The target is the flagellar hook assembly protein FlgD from Pannonibacter.

Target sequence: MSANVASVISSSGLGYLGQTVEAYGNTNTLTDGSATWGYTLDQSAESVTISIYDESGTKVWSGEGGTEAGSHSFTWDGTTTSGTQLEDGGVYTISISATDSSGSEIDGTTTVKGTVTGVDTSGTSSVLKIGGASVLVSNVISIG

Starting binder sequence: SESREARIERFRKLLEKYFPDLSDDQAVYYYSIFENYLYAKYGKFIDEVTDKDVEDFMKWYLKIKKQ

In silico complex, binder last:
Amino acid sequence: MSANVASVISSSGLGYLGQTVEAYGNTNTLTDGSATWGYTLDQSAESVTISIYDESGTKVWSGEGGTEAGSHSFTWDGTTTSGTQLEDGGVYTISISATDSSGSEIDGTTTVKGTVTGVDTSGTSSVLKIGGASVLVSNVISIG
Amino acid sequence: SESREARIERFRKLLEKYFPDLSDDQAVYYYSIFENYLYAKYGKFIDEVTDKDVEDFMKWYLKIKKQ
């Protein structure tokens, strides 16, 4: 049991508690007035539209993003497009739409950045909590 | 390869038996959750998505919503 417990703890992601992580994913929590995502473009885009959705599937914010190939960081201040400030603790999902000069969509990936506030070890893979949002331990790409 | 907009539209059609009358915004929202599910399942971005993947996603999603 002791060796198995230590192995489960090390593989469970409990060491991430309190750490700021970046992980593949598109859902984050508004914390201290902001939420941060990353997106990566496979090639330079003519246009990038960033959309933020609440848990009801309602688009609460939309705007333009950076268009150069490679990685981008986007920090949302929790305001709707109409200027209403949303409260901390809410869970939001980003969607990135990027197109080239011919109107064809450009593929890319998204990440979330935030501080781990909990770990759920009940499933096959451990889940890290970033406030109300969740990421799999296996999707973590960096700490710090 | 297939555009993200085309993938969303195909996903919406497969989802109609679970969520009829999705708005465009809701379709994008649910598809974004589905993408995250796929990445967790396969460990990488998946271009070709099967009807089975959508069915498995919906079983998973409905299970966690009943929690």

All structures here are models, so every effect on binding is a prediction rather than a measurement.

## Variant 1: Y29T

What happens when Y29T puts a small, branched side chain in the binder's second helix?

Result: The substitution is predicted to be deleterious. Tyr29 rests against the target's Tyr53, Glu55, Gly57 and Thr93, whereas the threonine variant has no reliable placement. Threonine is probably too short to cover this patch.

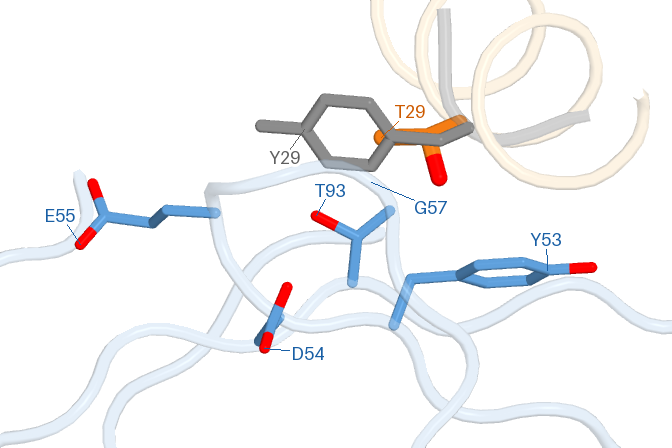
Y29T is laid onto the earlier pose near target Tyr53, Glu55, Gly57 and Thr93, with the old side chain gray, the new one orange and target residues blue. In every panel, a dashed line is a polar contact in that particular model; the text goes by what most predictions agree on, which may be fewer bonds.

## Variant 2: Y39M

Farther along that helix, how does Y39M fare, trading a ring for a flexible chain?

Result: The predicted effect is neutral. Tyr39 lies against the target's Tyr24, while methionine only grazes the target's Thr109. The contact with Tyr24 seems dispensable, and the starting design remains the running best.

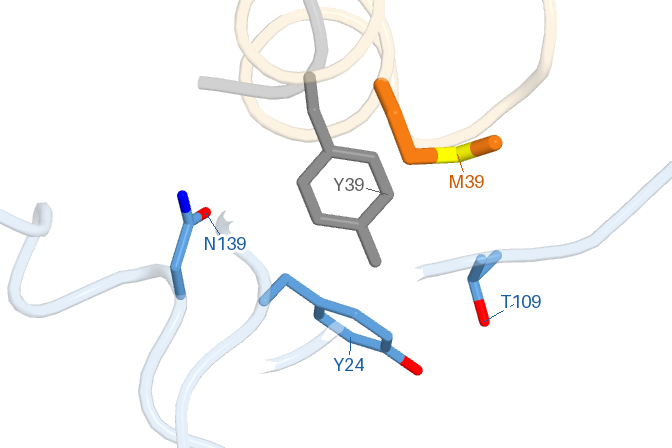
Y39M is shown with target Tyr24, Thr109 and Asn139.

## Variant 3: V28I

What does one extra carbon do in V28I, also in the second helix?

Result: This too is predicted to be neutral and is not kept. Valine and isoleucine both lean on the target's Tyr53, and their similar branched, nonpolar shapes appear to serve equally well.

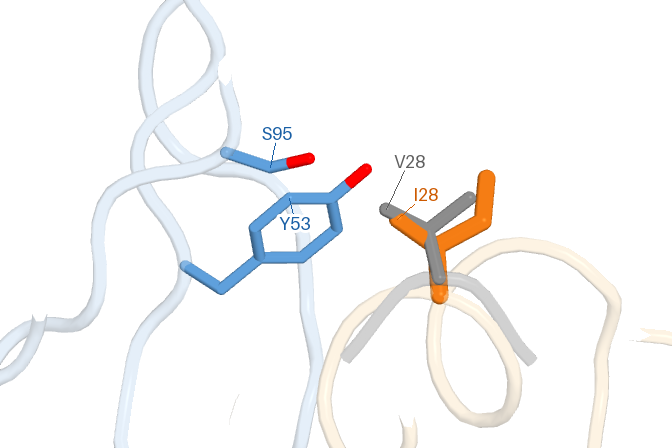
V28I is shown with target Tyr53 and Ser95.

## Variant 4: Y39F

How does the binder respond when Y39F removes just a hydroxyl?

Result: A neutral outcome is predicted, so tyrosine stays. Phenylalanine preserves the contact with the target's Tyr24 and also reaches Thr109. As with methionine, the hydroxyl does not seem to be missed in this design.

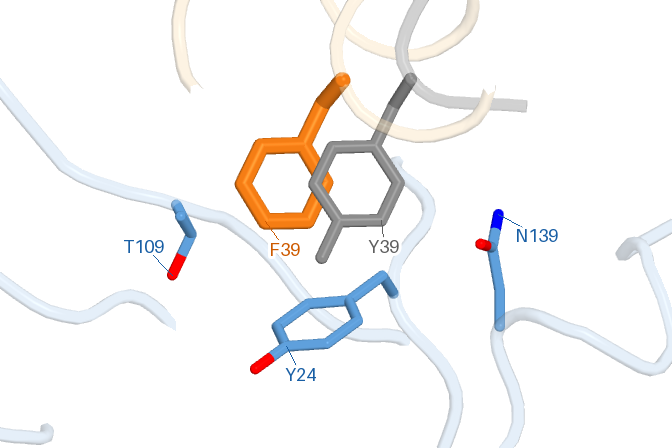
Y39F is shown with target Tyr24, Thr109 and Asn139.

## Variant 5: S32D

What follows when S32D places a negative charge midway along the second helix?

Result: The change is predicted to be deleterious. Ser32 hydrogen-bonds through its backbone to the target's Asn26, but with aspartate the binder's pose becomes uncertain. Aspartate offers the same backbone, so the likely trouble is a larger, charged side chain pressed close to the target.

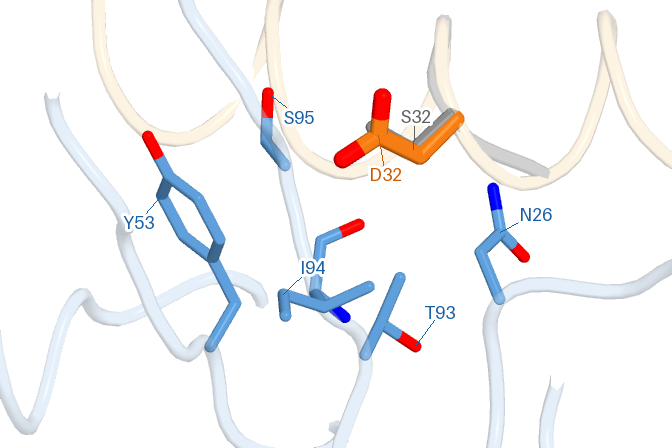
S32D is laid onto the earlier pose near target Asn26, Tyr53, Thr93 and Ser95.

## Variant 6: Y29S

How does Y29S, small and polar but unbranched, compare with the running best?

Result: Serine is predicted to be deleterious. No dependable pose replaces the one in which Tyr29 covers the target's Tyr53 and its neighbors. Like threonine, serine keeps a hydroxyl, which suggests that the ring is what matters.

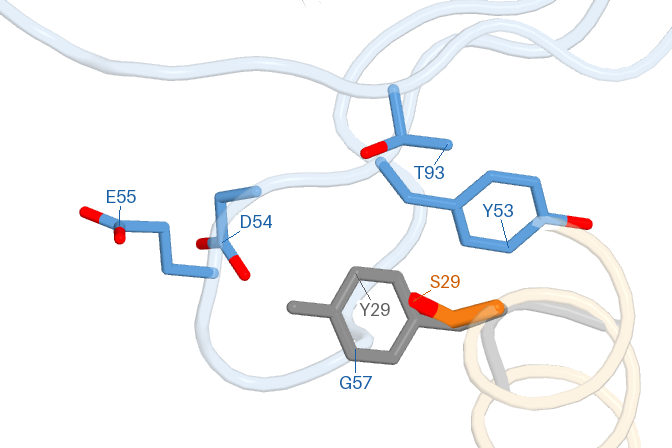
Y29S is laid onto the earlier pose near target Tyr53, Glu55, Gly57 and Thr93.

## Variant 7: W60Y

What comes of W60Y, a smaller aromatic residue in the third helix?

Result: The substitution is predicted to be beneficial, and this variant becomes the running best. Neither tryptophan nor tyrosine holds a consistent contact with the target here, so the contacts do not explain the gain. An effect on the binder's own helix packing is one possibility.

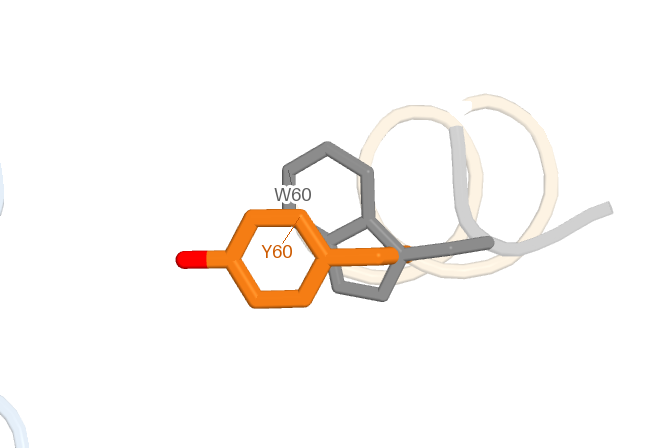
W60Y is shown with no target residue close enough to be drawn.

## Variant 8: Y29L

How does a sizable nonpolar side chain, Y29L, perform in place of tyrosine?

Result: Its predicted effect is deleterious. The model cannot settle on where the leucine variant sits. Hydrophobicity alone seems insufficient for the patch around the target's Tyr53 and Gly57, which may need a flat ring.

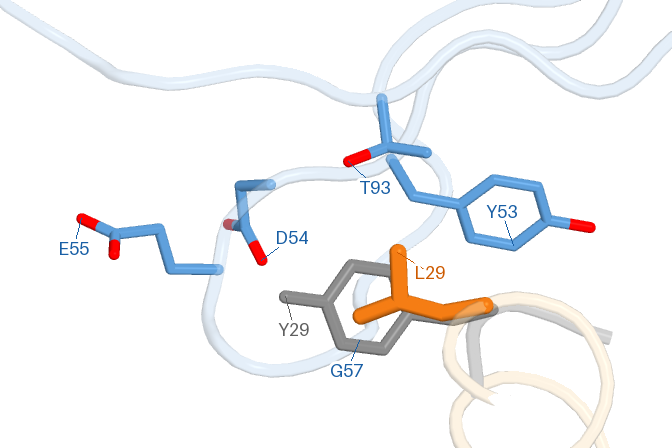
Y29L is shown with target Tyr53, Glu55, Gly57 and Thr93.

## Variant 9: I33E

What happens when I33E exchanges a nonpolar side chain for an acid in the second helix?

Result: It is predicted to be strongly deleterious. Ile33 only brushes the target's Asn26, Thr27 and Thr93, yet glutamate leaves the complex without a trustworthy pose. Even a lightly touching position may be too sheltered from water to accept a charge.

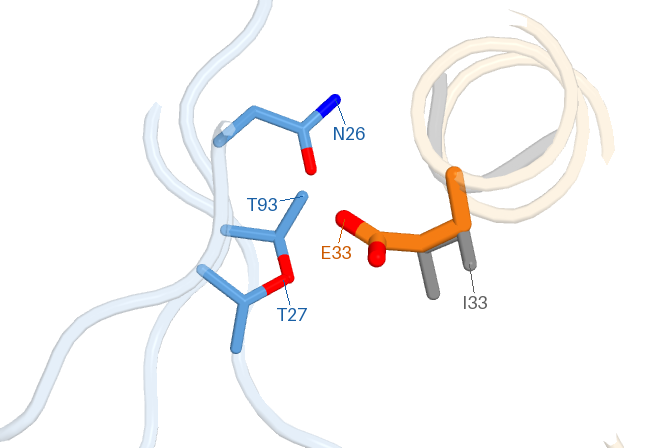
I33E is laid onto the earlier pose near target Asn26, Thr27 and Thr93.

## Variant 10: Y29W

What does the larger ring system of Y29W bring?

Result: Tryptophan is predicted to be deleterious. It keeps the target's Tyr53, Glu55 and Gly57, adds Ser56 and hydrogen-bonds to the Asp54 backbone, but leaves Thr93. Elsewhere, the binder's Gln26 and Ser32 lose hydrogen bonds to the target's Ser56 backbone and Ser95, and the binder's Tyr39 parts from Thr109. The bulkier ring may nudge the whole helix out of position.

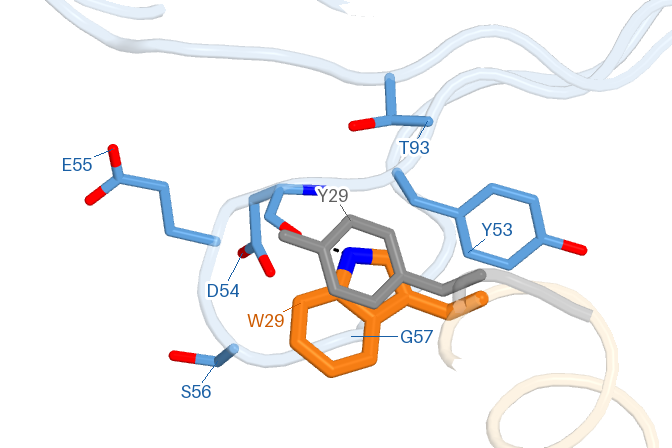
Y29W is shown with target Tyr53, Asp54, Glu55, Ser56, Gly57 and Thr93.

## Variant 11: Y29I

Where does Y29I, nonpolar and branched near the backbone, leave the design?

Result: The prediction is strongly deleterious. Tyrosine's seat on the target's Tyr53, Glu55, Gly57 and Thr93 gives way to an unresolved pose. Together, the substitutions here suggest a site that needs a ring of about tyrosine's size.

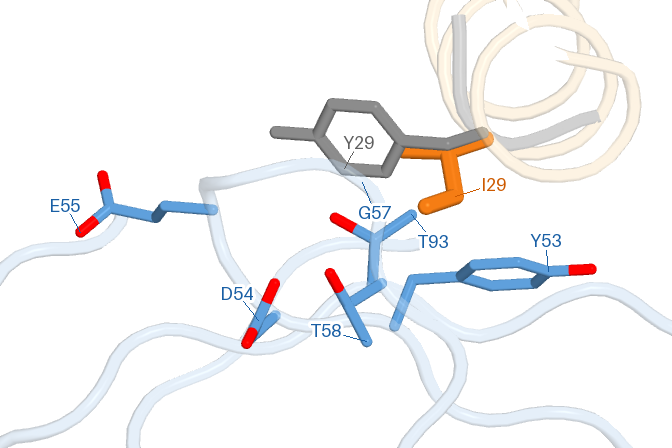
Y29I is laid onto the earlier pose near target Tyr53, Glu55, Gly57 and Thr93.

## Variant 12: N36G

What is the effect of N36G, which removes a side chain from the second helix?

Result: Glycine is predicted to be deleterious. Asn36 nestles against the target's Gly25 and Asn26 and hydrogen-bonds to the Gly25 backbone, whereas glycine merely skims Asn26 and Asn139. The binder's Ala40 gains the target's Leu136, but its Ser32, Tyr39 and Phe45 all lose contacts. The amide probably helps anchor the helix, which glycine may also loosen.

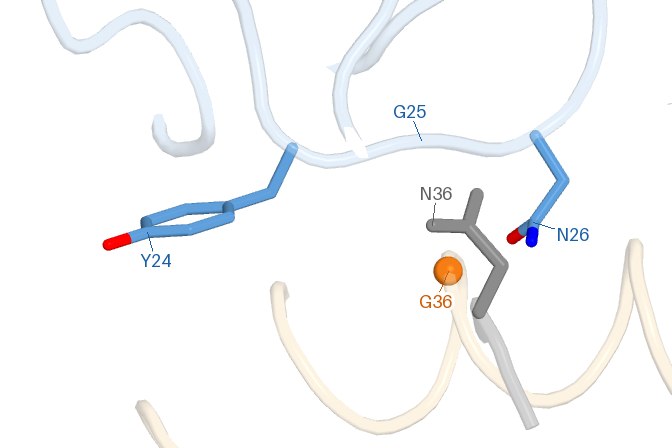
N36G is shown with target Tyr24, Gly25 and Asn26.

## Variant 13: V28F

How does V28F, with an aromatic ring in place of valine, turn out?

Result: A strongly deleterious effect is predicted. Val28 sits against the target's Tyr53, while the phenylalanine variant cannot be placed with confidence. Since isoleucine is tolerated, there appears to be room for an extra carbon but not a ring.

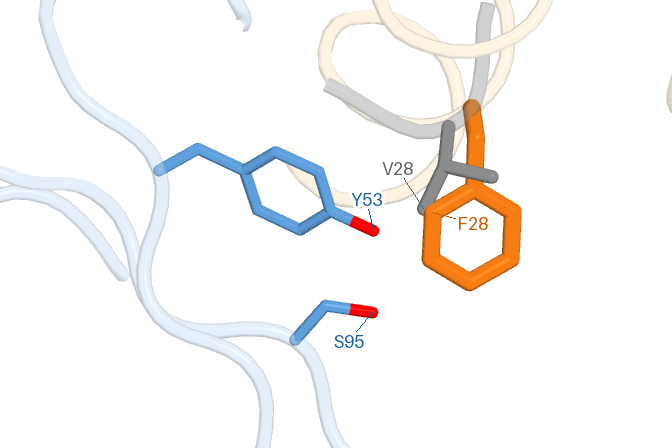
V28F is shown with target Tyr53 and Ser95.

## Variant 14: F45H

What happens when F45H puts a more polar ring in the loop after the second helix?

Result: Histidine is predicted to be beneficial and joins W60Y in the running best. Phe45 touches the target's Gly108 and Thr109, whereas His45 lies against Asp107, an acidic neighbor that plausibly suits it. The binder's Arg4 also gains contact with the target's Ser97 and a salt bridge to Glu105, and its Ser32 settles against Ser95.

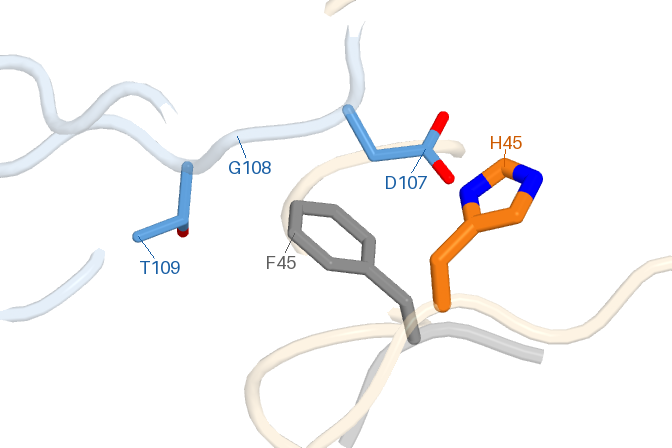
F45H is shown with target Asp107, Gly108 and Thr109.

## Variant 15: K63L

How does K63L, which removes a positive charge from the third helix, affect the design?

Result: This variant is predicted to be strongly beneficial and becomes the running best. Lys63 hydrogen-bonds to the backbone of the target's Ser125, while leucine fits against Val127 and Leu136. Covering that nonpolar patch probably outweighs the lost bond.

The binder's Ser1, Glu2 and Asn36 also gain hydrogen bonds to the target's Ser104, Glu105 and Asn26, respectively. Its Asn36 and Tyr39 move off the target's Gly25 and Tyr24.

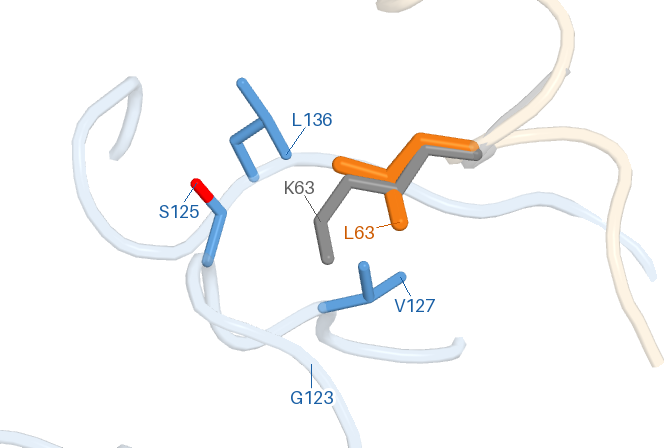
K63L is shown with target Ser125, Val127 and Leu136.

## Variant 16: R7A

What follows when R7A trims an arginine in the first helix to alanine?

Result: The predicted outcome is deleterious. Arg7 lies along the target's Glu105 and forms a salt bridge with Asp107, while alanine makes no lasting contact. The binder's Ser1, Glu2 and Arg4 lose hydrogen bonds too, suggesting that Arg7 holds the start of the chain against this acidic stretch.

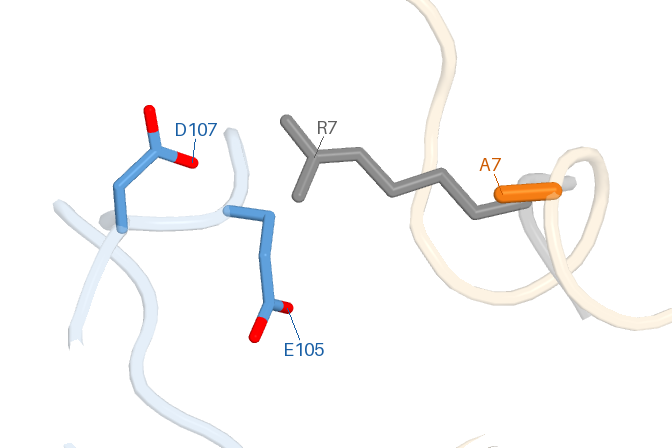
R7A is shown with target Glu105 and Asp107.

## Variant 17: Y39R

What does a positive charge do in the second helix with Y39R?

Result: Arginine is predicted to be deleterious. In the running best, Tyr39 hydrogen-bonds to the target's Asp42 and rests on Gly108 and Thr109. Arginine instead forms salt bridges with Asp42 and Asp107, and the binder's Arg7 gains one with Glu105.

However, the binder's Glu35 ends up near the like-charged Asp107 of the target. That repulsion and the lost packing may outweigh the new ion pairs.

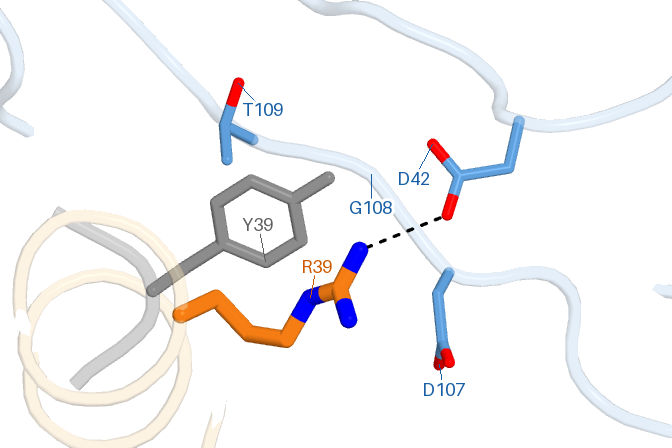
Y39R is shown with target Asp42, Asp107, Gly108 and Thr109.

## Variant 18: Y60E

How does Y60E, an acid replacing a ring in the third helix, fare?

Result: It is predicted to be strongly deleterious. Tyr60 now touches the target's Leu136, whereas glutamate finds no stable partner. The binder's Tyr29 and Asn36 regain contacts, but its Ser1, Glu2 and Arg4 lose hydrogen bonds. A charge probably suits neither this nonpolar patch nor the binder's own packing.

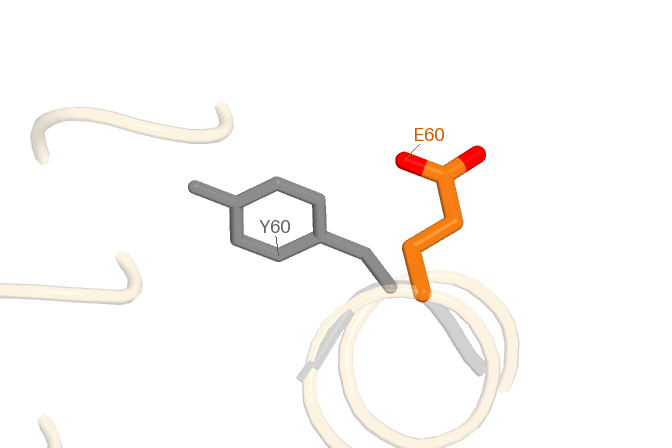
Y60E is shown with the old binder laid onto the new pose and no target residue close enough to be drawn.

## What the target wants

The overall best design carries W60Y+F45H+K63L. It is predicted to be a large improvement over the start, with a confidently modeled interface.

Final binder sequence: SESREARIERFRKLLEKYFPDLSDDQAVYYYSIFENYLYAKYGKHIDEVTDKDVEDFMKYYLLIKKQ

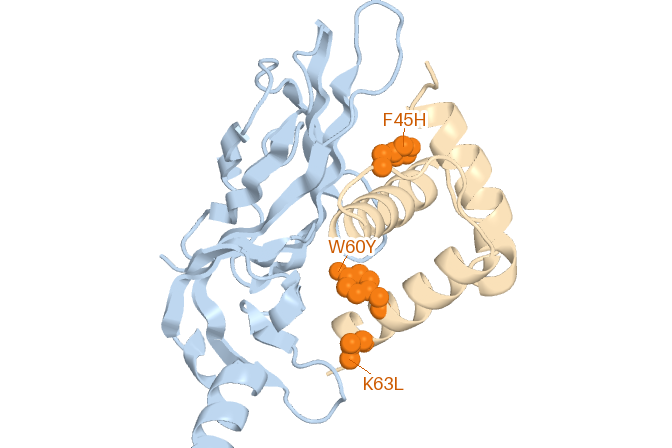
The final complex shows the target in pale blue and the binder in pale orange, with side chains that differ from the start as orange spheres.

The predictions favor a closely fitted second helix. The binder needs tyrosine at position 29 and valine or isoleucine at 28, both against the target's Tyr53. It does best with small Ser32 by the target's Ser95, nonpolar Ile33 by Thr93, and Asn36 hydrogen-bonding to Asn26 and Thr110. Binder position 39 is more forgiving, accepting tyrosine, phenylalanine or methionine in the starting design.

Around that helix, the target's acidic Glu105 and Asp107 favor the binder's Arg7 and His45, with Arg4 alongside. The target's nonpolar Val127 and Leu136 favor leucine at binder position 63, supported by Tyr60.

The predictions argue against acids at binder positions 32, 33 and 60, phenylalanine at 28, smaller or larger replacements for Tyr29, and stripping the side chain from Arg7 or Asn36. They also disfavor arginine at 39, where new salt bridges fail to make a better design.